Client: The target is the HRDC domain of ribonuclease D from Gluconacetobacter diazotrophicus.

Target sequence: NRRMLGVLRAITAWREREAQRVNVPRQRLLKDESLLEIAATAPADVDALARIRGVSRGFAEGKSGTGILEAVAAARALPDGA

Starting nanobody: EVQLVESGGGLVKPGGSLRLSCAASGFTFSDYAMAWFRQAPGKEREFVSAIDDDDDTEYARSVKGRFTISRDNAKNSLYLQMNSLRAEDTAVYYCAASLDAVLYQLPSEYDYWGQGTLVTVSS

Modelled complex:
């Protein structure tokens, strides 16, 4: 649906930017399967993010988890069509 | 309290082998990415090898084929098998851990560090 696609675009963009910044292949930073589940569930906090398959609690609590949660929150706040 | 303690450093002749160990405590070892870095005198700390929570590995180009990283989650230990050692491998070797469980190659992305173990490769 449109909200899921908006979140998907946001976290995909985050992953691409971070992968380039740290010179790590995008799949090694966050696997496609985990990225899709994040888009589908739109986690709002660390606990919800840590329940995603392929996301450890350390990852969810760390800087990557923070970046993902911010991207999800920003995408959910955008009006339709943005 | 997170602790990383390296051991196994020493003096070895060129062409020789050495095995470094890193004993970890104070965290759930199996959830972390672990790495080895090294620092030669007068140089910046450089990436050697990393292994993530899924046993995927990465190696610096200068050590690929000669060094093997491994982990033993039952013993909370990280290892570096160093073969075909060269004078250029002389450095203090550091164990590091990342909360993100990502194979980072930048020191700034690692959250915990050991005190280092000296490896000297000399005739």
């Amino acid at each position: 649906n449109r909200r899921m696609l908006g979140v998907l675009r946001a976290i995909t963009a985050w992953r691409e930017r971070e992968a380039q910044r740290v010179n790590v292949p995008r799949q090694r930073l966050l696997k496609d399967e985990s990225l899709l589940e994040i888009a589908a569930t739109a986690p709002a906090d660390v606990d919800a993010l840590a329940r995603i398959r392929g996301v450890s609690r350390g990852f969810a609590e760390g800087k990557s988890g923070t970046g993902i949660l911010e991207a999800v929150a920003a995408a959910r706040a955008l009006p339709d069509g943005a | 309290e997170v602790q990383l303690v390296e051991s196994g450093g020493g003096l070895v002749k060129p062409g020789g082998s050495l095995r470094l160990s890193c004993a970890a405590s104070g965290f759930t070892f199996s959830d972390y990415a672990m790495a080895w870095f090294r620092q030669a005198p007068g140089k910046e700390r450089e990436f050697v090898s990393a292994i993530d929570d899924d046993d995927d590995t990465e190696y610096a180009r200068s050590v690929k084929g000669r060094f093997t990283i491994s982990r033993d989650n039952a013993k909370n230990s990280l290892y570096l098998q160093m073969n075909s050692l060269r004078a250029e491998d002389t450095a203090v070797y550091y164990c590091a851990a990342s909360l993100d469980a990502v194979l980072y190659q930048l020191p700034s992305e690692y959250d915990y560090w050991g005190q280092g173990t000296l490896v000297t490769v000399s005739s």

Consultant: All structures and binding effects here are computed, and none is measured.

Client: Numbering each chain sequentially, what does Y104I in the binder's CDR3 loop do?

Consultant: Predicted affinity falls. Isoleucine removes tyrosine's ring and hydroxyl, either of which may matter, but neither design has a dependable placement on the target, so contacts cannot explain the loss. The starting nanobody remains the reference, the best design so far.

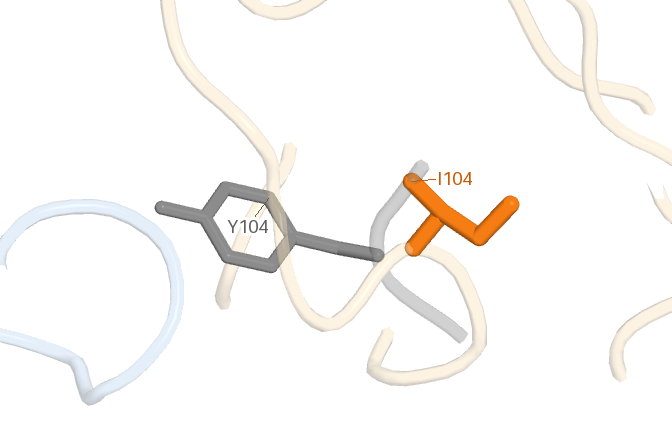
Y104I is shown with the old binder laid onto the new pose, the old side chain gray and the new one orange, and no target residue (blue in close-ups) near enough to draw. In every panel, a dashed line is a polar contact in that particular model; the text goes by what most predictions agree on, which may be fewer bonds.

Client: What about V102I, in the same loop?

Consultant: This candidate ranks about level with the reference and is not kept. The side chain gains a carbon and stays branched and hydrophobic. Where it sits on the target is uncertain before and after.

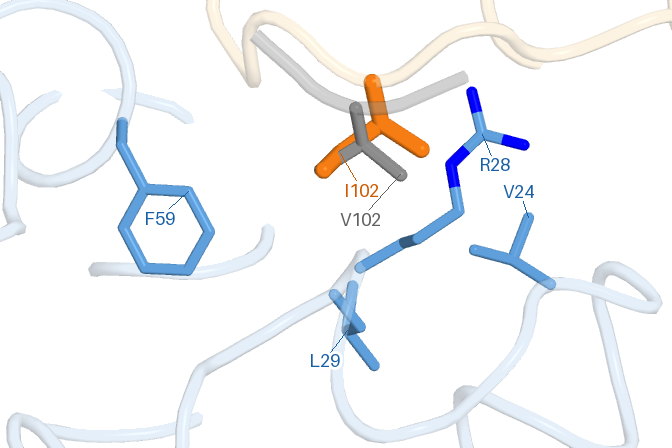
V102I is shown with target residues V24, R28, L29 and F59.

Client: And V102P together with L103N?

Consultant: The pair is predicted to bind worse. Proline restricts the CDR3 backbone, while asparagine puts a polar amide in place of a hydrophobic group. Either could be responsible, and there is no reliable pose to consult.

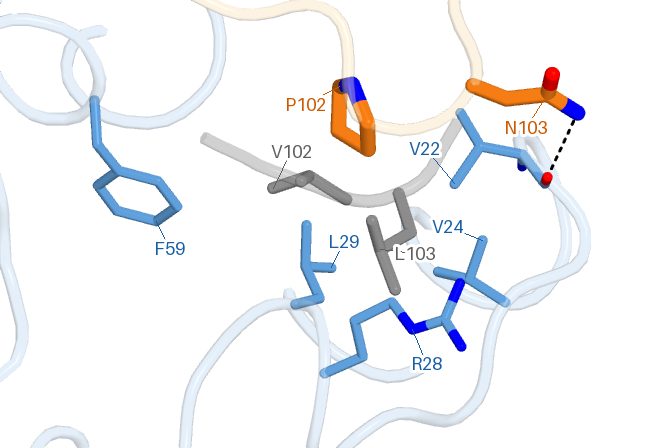
V102P and L103N appear with target residues V22, V24, R28, L29 and F59.

Client: How does Y104W fare?

Consultant: It ranks lower. Tryptophan is still aromatic, but it is bulkier and lacks the hydroxyl. Since isoleucine also loses, tyrosine's particular shape or hydrogen bonding may suit this position, although the contacts remain unresolved.

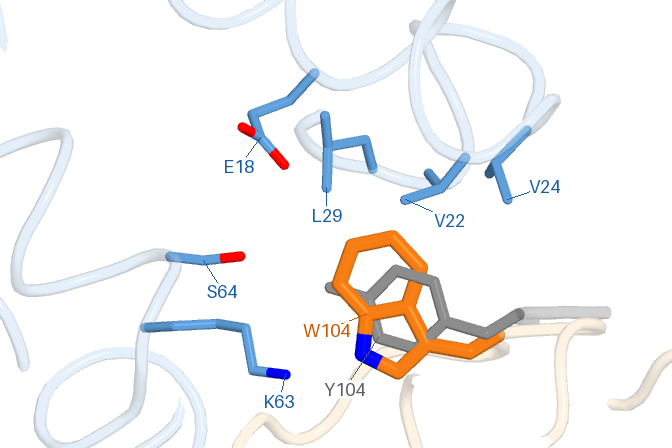
Y104W is drawn with target residues E18, V22, V24, L29, K63 and S64.

Client: What happens with L99V and D100I, also in CDR3?

Consultant: The candidate is predicted to bind more weakly. It shortens one hydrophobic side chain and replaces a negative charge with hydrocarbon. The binding geometry is unsettled, and the two effects cannot be separated.

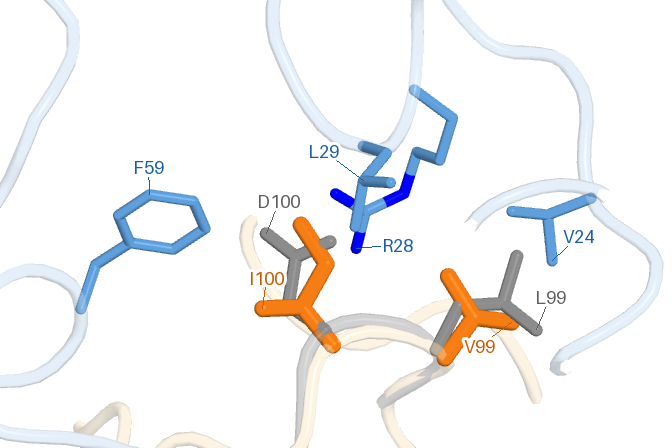
L99V and D100I are shown with target residues V24, R28, L29 and F59, the old binder laid onto the new pose.

Client: Suppose L99Y is combined with L103D?

Consultant: Together they are predicted to destabilize the complex. One loop leucine becomes a larger aromatic residue and the other a short acid. No trustworthy placement shows what either touches.

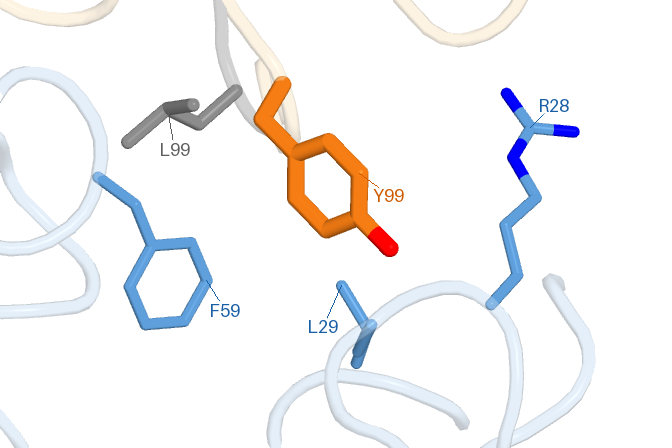
L99Y appears with target residues R28, L29 and F59, the old binder superimposed on the new pose.

Client: What does L99S do alone?

Consultant: Predicted affinity is essentially unchanged, and the reference stays. The pose is still uncertain, but tolerance of a small polar residue suggests that leucine's bulk contributes little here.

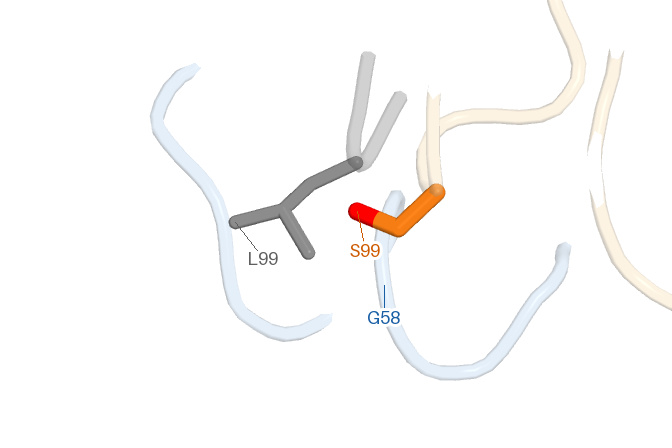
L99S is shown with target residue G58.

Client: And L103D by itself?

Consultant: It is predicted to bind worse, so this mutation is unfavorable even without L99Y. Losing hydrophobic surface or adding negative charge could be the cost, but the modelled placement is too doubtful to say which.

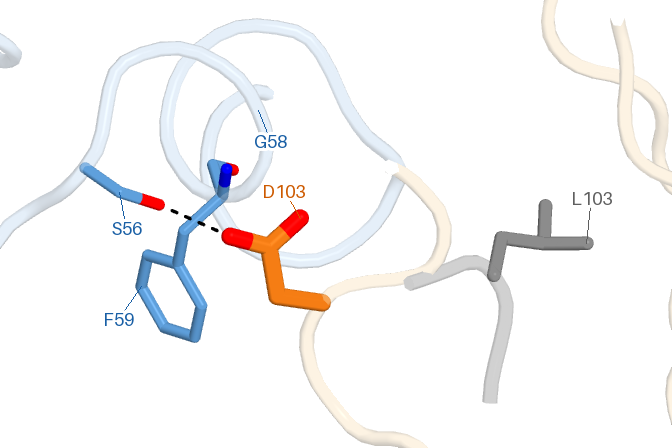
L103D is drawn with target residues S56, G58 and F59, the old binder laid onto the new pose.

Client: What comes of D100W?

Consultant: Predicted affinity falls. A large aromatic group replaces a small acid in CDR3. The candidate containing D100I also gives up this acid and loses, which hints that a polar group is useful here, though neither offers dependable contacts.

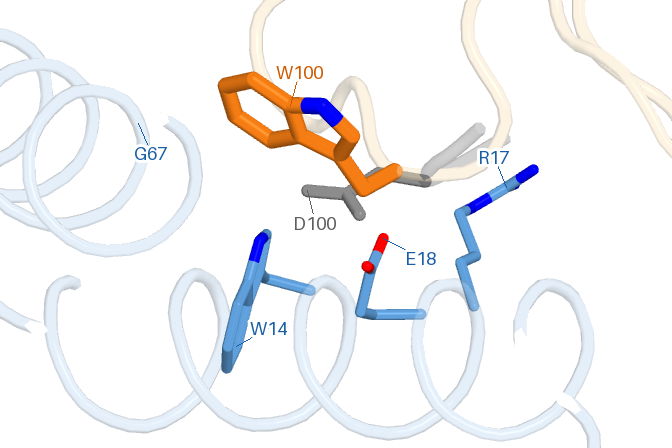
D100W appears with target residues W14, R17, E18 and G67, the old binder superimposed on the new pose.

Client: How about D100E?

Consultant: This candidate is predicted to bind more tightly and becomes the reference. With D100 the placement is uncertain, but now the complex is well defined. The binder's E100 lies against target F59, G62 and S64. It forms hydrogen bonds to the backbone of target K63 and S64, and to the S64 side chain.

Glutamate keeps aspartate's charge and adds one methylene group. Exposed backbone NH groups near the start of a helix are good partners for a carboxylate, and the extra length probably lets this one reach them.

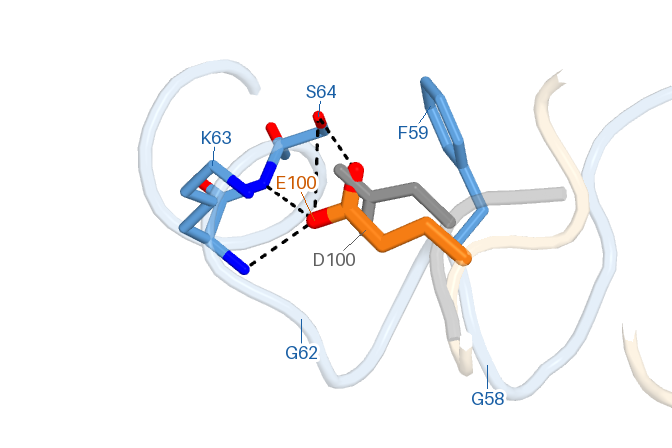
D100E is shown with target residues G58, F59, G62, K63 and S64.

Client: With E100 in place, what do L99R and V102I do?

Consultant: Predicted affinity rises sharply, and both mutations join the reference. The binder's L99 touches target G58, whereas R99 lies along both G58 and G62. Glycines leave the backbone exposed, offering a surface for a long side chain to rest on. Meanwhile, binder V102 contacts target L29 and F59, and I102 keeps F59 while exchanging L29 for V24.

A closer fit to these surfaces may explain the gain, but neither mutation can take the credit alone. V102I makes no clear difference in the starting nanobody, although that design lacks E100.

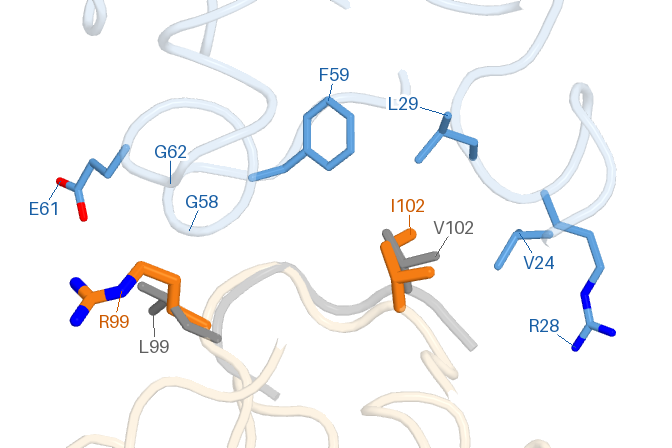
L99R and V102I appear with target residues V24, R28, L29, G58, F59, E61 and G62.

Client: What about the neighboring mutation S98N?

Consultant: It ranks slightly higher and is carried into the reference. Neither serine nor asparagine at this CDR3 position makes a persistent contact with the target, so the interface does not explain the small gain. An effect on loop shape is possible.

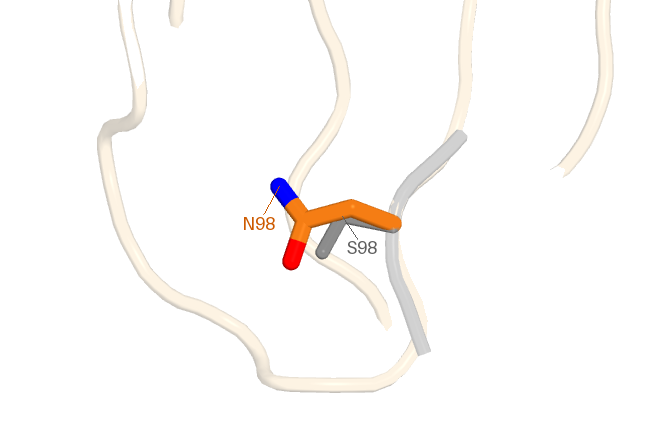
S98N is shown with no target residue close enough to draw.

Client: What happens with E100D in this background?

Consultant: The candidate is predicted to bind far more weakly, so E100 stays. Aspartate still touches target F59, but loses the contacts with G62 and S64 and the hydrogen bonds to K63 and S64. Its neighbors shift too: binder R99 leaves target G62, binder I102 moves from target V24 to L29, and binder Y104 loses its hydrogen bond to target S64.

R99 gains a backbone-to-backbone hydrogen bond with target F59 and a salt bridge with target E61, but these do not compensate. Since the charge is unchanged, glutamate's reach appears to be what anchors the loop.

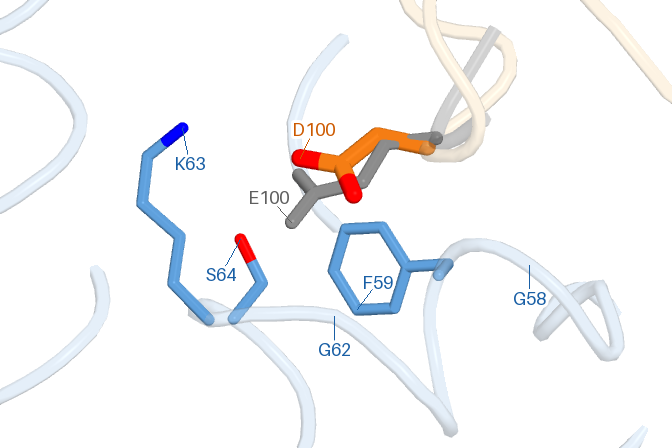
E100D is drawn with target residues G58, F59, G62, K63 and S64.

Client: How does R99Q compare?

Consultant: Predicted affinity holds about steady, and the reference keeps R99. Where arginine rests against target G58 and G62, glutamine forms a hydrogen bond to the G58 backbone, and binder I102 adds a contact with target L29. These changes may offset one another. A positive charge at binder position 99 therefore seems unnecessary.

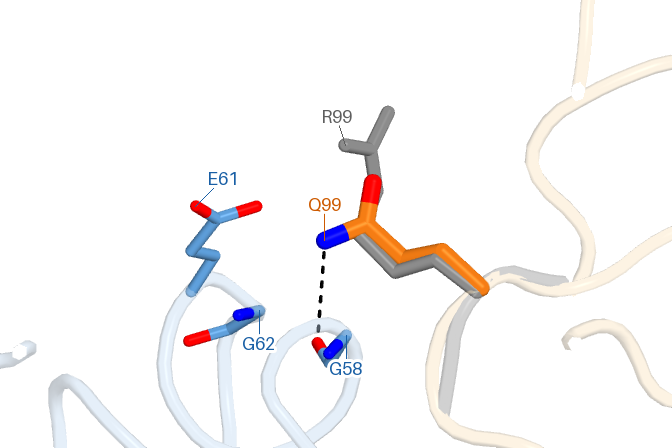
R99Q appears with target residues G58, E61 and G62.

Client: And L103R?

Consultant: It ranks about the same, so L103 is retained. This CDR3 leucine only grazes target V24 and R28. Arginine lies against R28, bringing two positive charges close, while binder I102 again picks up target L29. The added contact may balance the repulsion, or the position may be too peripheral for either to matter much.

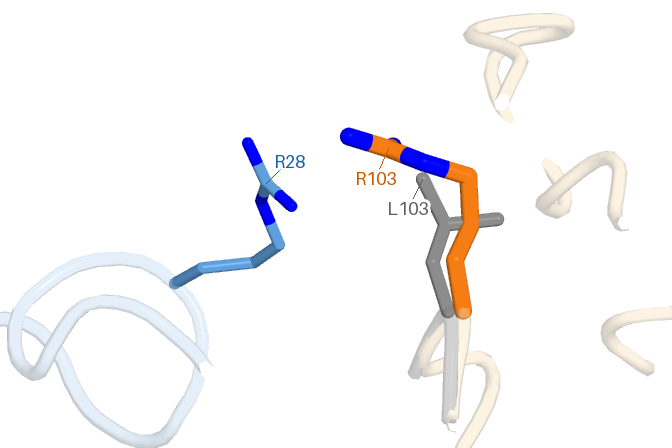
L103R is shown with target residue R28.

Client: Which design ranks highest overall?

Consultant: The one carrying S98N, L99R, D100E and V102I. It is predicted to bind far better than the starting nanobody, and its interface is modelled with confidence.

Final sequence: EVQLVESGGGLVKPGGSLRLSCAASGFTFSDYAMAWFRQAPGKEREFVSAIDDDDDTEYARSVKGRFTISRDNAKNSLYLQMNSLRAEDTAVYYCAANREAILYQLPSEYDYWGQGTLVTVSS

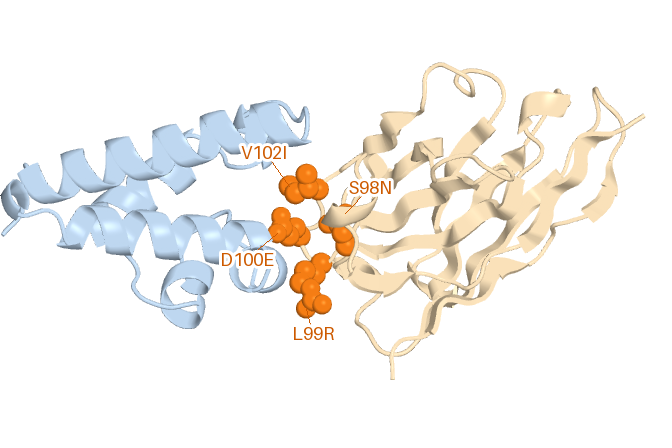
The whole final complex has the target in pale blue and the binder in pale orange, with the side chains changed by S98N, L99R, D100E and V102I as orange spheres.

Client: So what does this target want from a binder?

Consultant: The predictions favor a CDR3 anchored by glutamate at position 100, long enough to hydrogen bond with target K63 and S64. Around it, they favor a branched hydrophobic residue such as I102 against target V24 and F59, and tyrosine at 104, which rests on target V22 and V24 and hydrogen bonds to S64. Binder position 99 accepts arginine or glutamine beside target G58, and N98 adds a little without steady contact.

Binder L106 and E109 also touch target V22, and E109 forms salt bridges with target R21 and K63. That suggests keeping a hydrophobic residue at 106 and an acid at 109, though no candidate varies them.

Above all, the predictions argue against shortening E100 to aspartate. In the starting background, where the structures are uncertain, they also disfavor tryptophan at 100, aspartate at 103, isoleucine or tryptophan at 104, and the pairs V102P with L103N and L99V with D100I.